Interviewer: What surface of the target does the binder cover?

Designer: The binder, a nanobody, lies along the N-terminal stretch of prefoldin subunit 4 from Ostreococcus, the helix that follows it, and a patch near the C-terminus. Every structure and outcome here comes from a model's predictions, and none has been confirmed by experiment.

Interviewer: The target sequence is: MSAAKEVTWEDQQRICAFSRMNARAHEINSEIKHKEKQIDDLDEASTELAVNDEDDACVLMGECFVKMDNEQAEAKVEAMLTRERAALEALKGERKVLREGMEELKKKLYERLGNSINLEE

The starting nanobody is: QVQLVESGGGLVQAGDSLTLSCAASGRTFIVEAMGWFRQHPGKEREFVASIALRVDLAYYADSVKGRFTISRDDVKNMVYLQMNSLKPEDTAVYYCAATKNWQYMGQIEAYVYWGQGTQVTVSS

Modelled complex:
Amino acid sequence: MSAAKEVTWEDQQRICAFSRMNARAHEINSEIKHKEKQIDDLDEASTELAVNDEDDACVLMGECFVKMDNEQAEAKVEAMLTRERAALEALKGERKVLREGMEELKKKLYERLGNSINLEE
Amino acid sequence: QVQLVESGGGLVQAGDSLTLSCAASGRTFIVEAMGWFRQHPGKEREFVASIALRVDLAYYADSVKGRFTISRDDVKNMVYLQMNSLKPEDTAVYYCAATKNWQYMGQIEAYVYWGQGTQVTVSS
């Protein structure tokens, strides 16, 4: 016969909040990896455009390649890079706030429920 | 697949005790918490008690605290609900349920496996 430790309503709320924040943090990690690859691809495209001797180039926009002159292509890629880098930094900021909040919740739950609680991240 | 079968329901008088049992079978290794819910006539199912199996935590609805105790037997894959000091308002169909996520063990939406229910009737 095992005697389970009783959680309060407040404990349950903290556990649920931690779980939701952790799920979002995992989603953000995937989004960050995706953005980092997009930025790497755009950086490579920018490099290729800089050495292109042709009057025009094809730029991937969504699922289609769009043909434009080299000057337009370089401006487009640079604008895309600026937007993607800003989005990446916003994701990293959200992740930091989530991790700080999760650590606060974990500390309170550990104090209340002891070492047996395992809040995996 | 996880299958849950409740037993132990019946007719008792106010002040009596009753123990409900829930047997789990199938892919039970995916279950992180089990709980009891009840449905009064004409109402939605409501949470009664739950137990998180890996971390050994129990959570109770306010209406049953001090009267009901949830427990488990890991060898038999059984969860029990000891109901003491029963009242007529405890009359309901009691359902055993299981979730794959113990961190939501007080949230009905997390429970994906359900038994068919056992009737508990408490007469005054």

Numbering runs sequentially along each chain, without an antibody scheme. Each mutant is compared with the template, the best design so far. What does Val55Gln do in the binder's CDR2 loop?

Designer: Val55 only grazes the target's Ser116, Ile117 and Asn118. The change is predicted to stabilize the complex, so it enters the template. Gln55 still just brushes Ser116 and Asn118, and binder Gln107 loses its contact with target Cys16, so the contacts don't explain the gain.

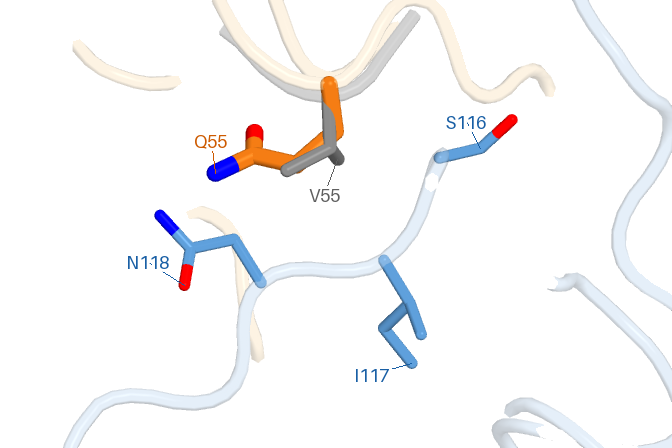
Val55Gln beside target Ser116, Ile117 and Asn118, with the old side chain gray, the new one orange and target residues blue. Each close-up shows one of several predicted models, with close polar atoms joined by dashes; only those that persist from model to model count as bonds in the text.

Interviewer: What about Trp102Val, in CDR3?

Designer: Trp102 rests against the target's Ile15, Ile117 and Leu119. This mutant is far less likely to bind, by the model, and is dropped. No reliable pose emerges, but valine is probably too small to span that hydrophobic patch.

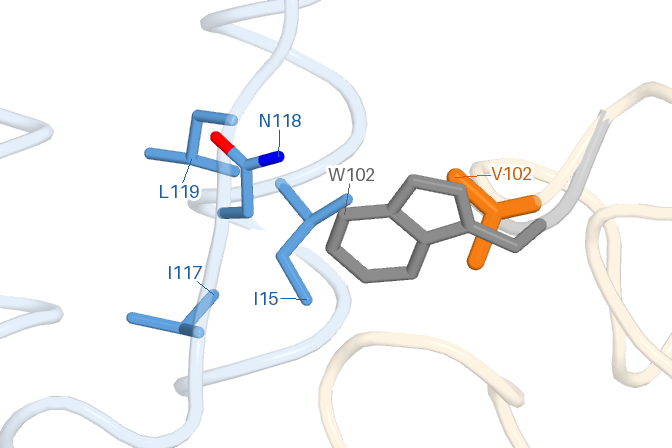
Trp102Val with target Ile15, Ile117, Asn118 and Leu119.

Interviewer: And reversing a CDR2 charge with Asp56Arg?

Designer: Asp56 touches target Ala4 and makes a backbone-to-backbone hydrogen bond with target Lys5. The change is predicted to be tolerated, without benefit, so the template stands. Arginine touches target Ser2 instead of Ala4 and keeps the backbone bond, which may matter more here than charge.

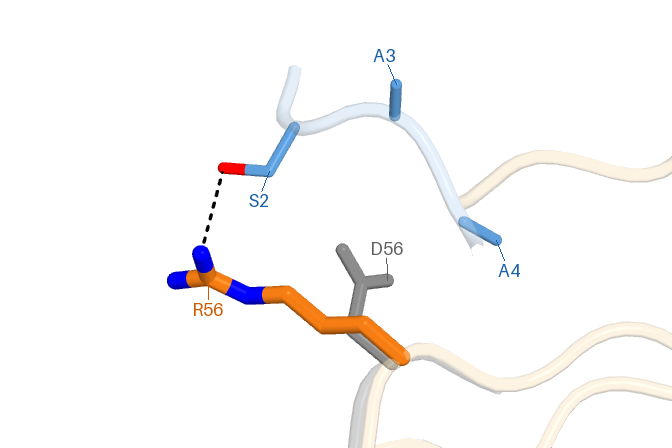
Asp56Arg with target Ser2, Ala3 and Ala4.

Interviewer: How does Gln103Met fare?

Designer: Gln103, in CDR3, lies against the target's Ile15 and Ser19, with its backbone hydrogen-bonded to Gln12. By the model, binding is about as likely as before, and the mutant isn't adopted. Methionine keeps those contacts and also reaches target Phe18 and Leu119, so extra contacts need not mean a better design.

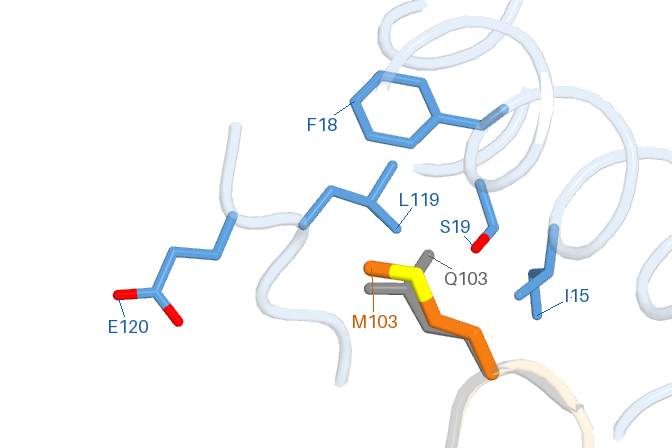
Gln103Met with target Ile15, Phe18, Ser19 and Leu119.

Interviewer: Suppose Gln103Met comes together with Tyr104Leu and Met105Phe.

Designer: Gln103 starts with the contacts just described, while Tyr104 touches target Cys16 and Ser19, and Met105 touches target Val7. The combination is predicted to be advantageous, and all three changes join the template.

Met103 again reaches Phe18 and Leu119, Leu104 keeps only Cys16, and Phe105 meets target Gln12 as well as Val7. Binder Gln55 and Gln107 also settle against target Ile117 and Cys16, respectively. These nonpolar side chains may fit the helix better as a set. Gln103Met alone is neutral, so the gain appears to need at least one of its neighbors, though neither is isolated.

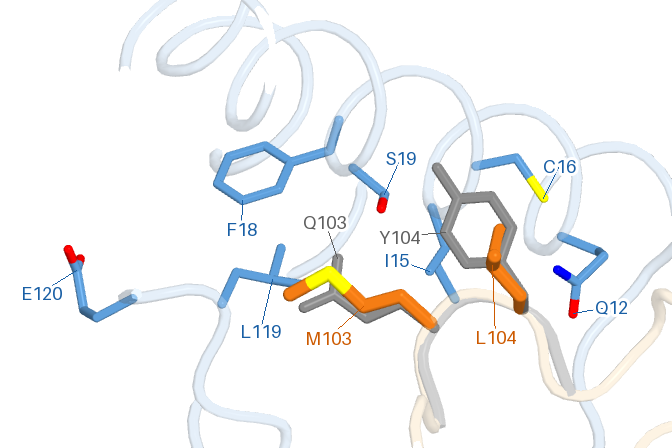
Gln103Met and Tyr104Leu with target Gln12, Ile15, Cys16, Phe18, Ser19 and Leu119.

Interviewer: What happens with Arg54Gly, Asp56Arg and Ala58Val together in CDR2?

Designer: Arg54 has no lasting contact with the target. Asp56 meets Ala4 and Lys5 as before, and Ala58 pairs its backbone with those of target Lys5 and Val7. The predicted stability hardly moves, so none is carried forward.

Gly54 stays out of contact, Arg56 touches target Ser116, and Val58 touches target Ala4 and Glu6. Binder Gly106 gains a backbone hydrogen bond to target Gln12, while binder Leu57 loses target Leu113. The backbone pairing survives, which may be why so much substitution has so little effect.

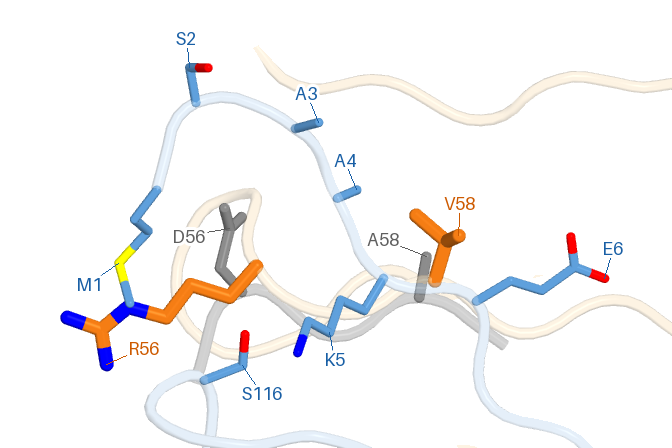
Ala58Val and Asp56Arg with target Met1 through Glu6 and Ser116.

Interviewer: And Ala58Val by itself?

Designer: Ala58 contributes just those backbone bonds to Lys5 and Val7. Valine is predicted to be tolerated but no better, and alanine stays. The bonds persist, and the added packing against target Ala4 and Glu6 seems to count for little.

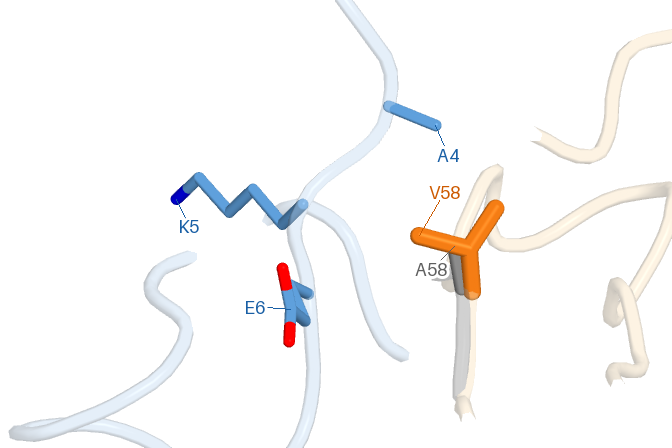
Ala58Val with target Ala4, Lys5 and Glu6.

Interviewer: How about combining Asp56Tyr, Met103Ile and Phe105Ile?

Designer: On the target, Asp56 meets Ala4 and Lys5; Met103 bonds to Gln12 and covers Ile15, Phe18, Ser19 and Leu119; and Phe105 touches Val7 and Gln12. This mutant is predicted to destabilize the complex severely and is discarded. The model can't place it with confidence. Isoleucine branches close to the backbone and may fit CDR3 poorly, but no single change can be blamed.

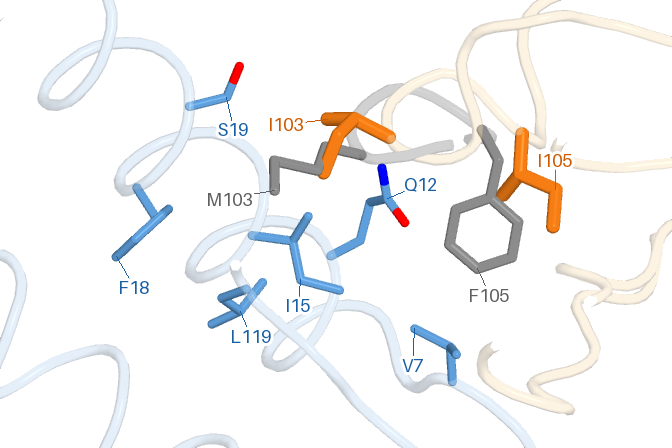
Met103Ile and Phe105Ile with target Val7, Gln12, Ile15, Phe18, Ser19 and Leu119.

Interviewer: What does Asp56Arg do alone on the present template?

Designer: Asp56 still touches Ala4 and bonds to Lys5. The prediction is again essentially unchanged, so aspartate remains. Arginine keeps the backbone bond and gives up Ala4, while binder Lys65 forms a salt bridge with target Glu6. Either charge seems acceptable at position 56.

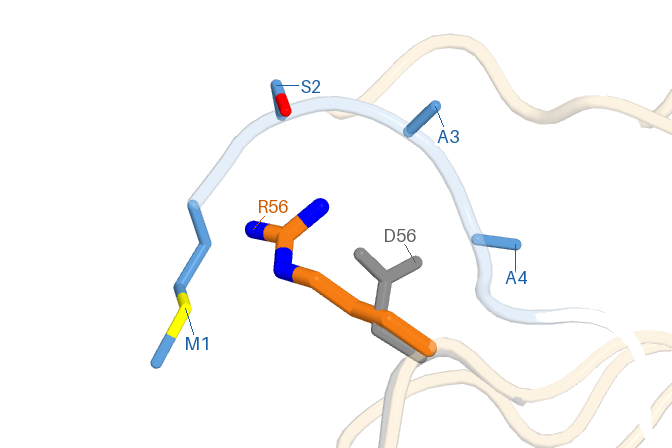
Asp56Arg with target Met1, Ser2, Ala3 and Ala4.

Interviewer: And Ile30Arg, in CDR1?

Designer: Ile30 makes no consistent contact with the target. By the model, the mutant is neither more nor less likely to bind, and it isn't kept. Arginine finds no partner either, presumably because the position lies outside the interface.

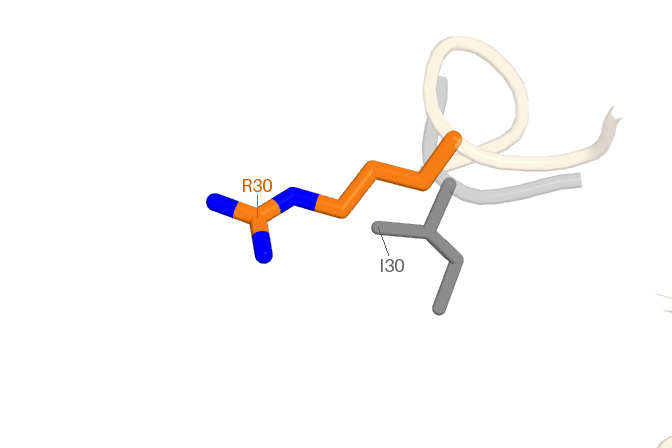
Ile30Arg, with no target residue close enough to be drawn.

Interviewer: What comes of Thr99Ile, in CDR3?

Designer: Thr99 also lacks a steady target contact. This change is predicted to stabilize the complex and becomes part of the template.

Ile99 doesn't engage the target itself, but binder Asn101 and Gln107 gain hydrogen bonds to target Ser19 and Gln12, respectively. Meanwhile Met103 loses its backbone bond to Gln12, Leu57 its packing with target Leu113, and Phe105 its close contact with target Val7. The larger, nonpolar side chain may act indirectly by shifting how the loop sits.

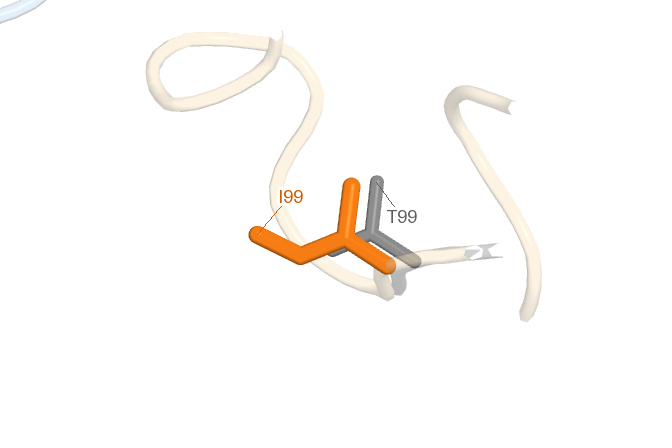
Thr99Ile, with no target residue near enough to appear.

Interviewer: Further along that loop, what about Gly106Asn?

Designer: Gly106 only skims target Gln12. The change is predicted to be very damaging, so glycine is retained.

Asn106 presses against Gln12 and hydrogen-bonds to it. Binder Met103 and Phe105 regain contacts with Gln12, and Leu57 with Leu113. However, Asn101 loses its bond to Ser19, and Gln107 loses both Gln12 and Cys16. A side chain here may displace Gln107, or prevent a loop shape that glycine's flexibility allows.

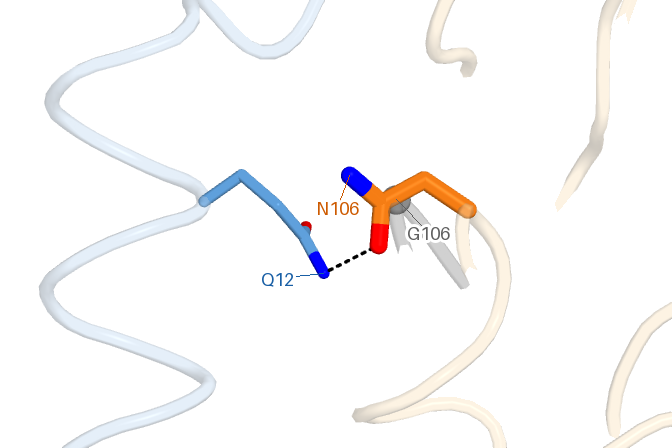
Gly106Asn with target Gln12.

Interviewer: How does the model treat Phe105Glu?

Designer: In this template, Phe105 makes only glancing contact with target Val7, Gln12 and Ile15. Glutamate is predicted to destabilize the complex greatly and is rejected. There is no trustworthy pose to inspect, but a charge may be costly beside these largely nonpolar residues, or the ring may help support CDR3.

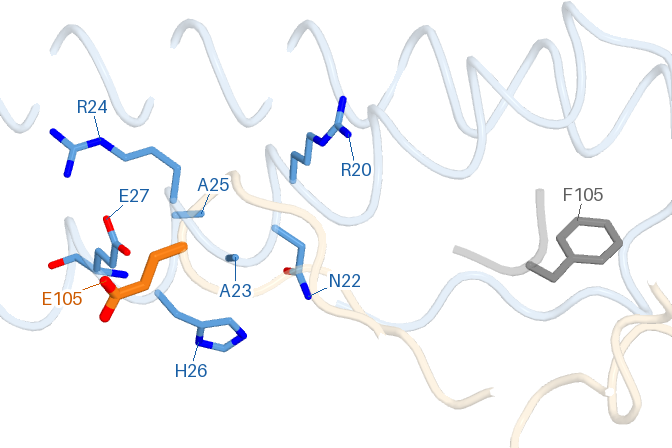
Phe105Glu laid onto the template's pose, with target Arg20 and Asn22 through Glu27.

Interviewer: Back in CDR2, what does Leu57Ser do?

Designer: Leu57 nestles against target Val7 and Ile117. With serine, binding is much less likely, by the model, so leucine stays. The mutant's placement is uncertain. A small polar residue probably can't replace a hydrophobic bridge between the two ends of the target chain.

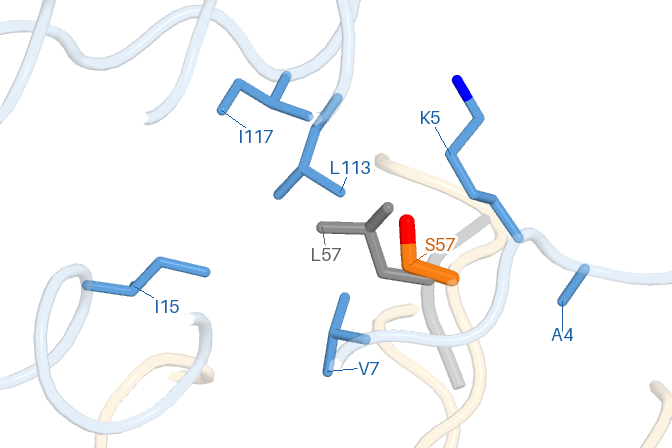
Leu57Ser laid onto the template's pose, with target Ala4, Lys5, Val7, Ile15, Leu113 and Ile117.

Interviewer: And next to it, Ala58His?

Designer: Ala58 still bonds through its backbone to target Lys5 and Val7. Histidine is predicted to be tolerated with no advantage, leaving the template as it is. Like valine, it keeps those bonds and touches target Ala4, suggesting that the backbone does the work here.

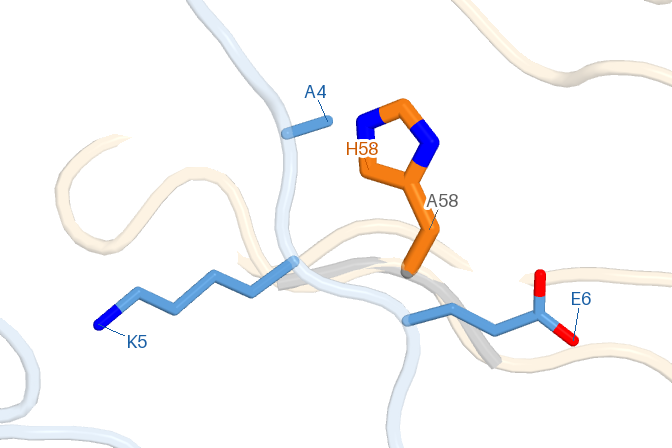
Ala58His with target Ala4, Lys5 and Glu6.

Interviewer: Which design is best overall?

Designer: The one carrying Val55Gln, Thr99Ile, Gln103Met, Tyr104Leu and Met105Phe. By the model, it is far more likely to bind than the starting nanobody, although confidence in its interface is only moderate.

Its sequence is: QVQLVESGGGLVQAGDSLTLSCAASGRTFIVEAMGWFRQHPGKEREFVASIALRQDLAYYADSVKGRFTISRDDVKNMVYLQMNSLKPEDTAVYYCAAIKNWMLFGQIEAYVYWGQGTQVTVSS

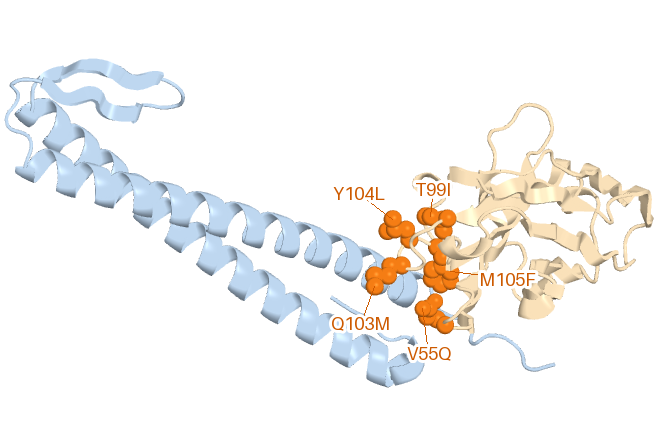
The whole final complex, with the target pale blue, the binder pale orange and the side chains that differ from the start as orange spheres.

Interviewer: So what does this target want from a binder?

Designer: The predictions favor large hydrophobic side chains where the target's two ends meet. Binder Leu57 covers target Val7 and Ile117, and binder Trp102 covers target Ile15 and Leu119. Along the helix, they favor the binder's Met103, Leu104 and Phe105 as a group, with nonpolar Ile99 away from the contact surface and glycine at 106. Glutamine is preferred to valine at 55, for unclear reasons.

Binder positions 56 and 58 pair with the target's backbone and accept quite different side chains. The binder's Tyr59, Tyr60 and Lys65 meet the target's N-terminal region, and its Asn101 and Gln107 hydrogen-bond to the helix, but no mutant tests those positions.

The predictions argue against shrinking Trp102, making position 57 small and polar, putting a negative charge at 105, crowding 106 with asparagine, or combining Tyr56 with isoleucines at 103 and 105.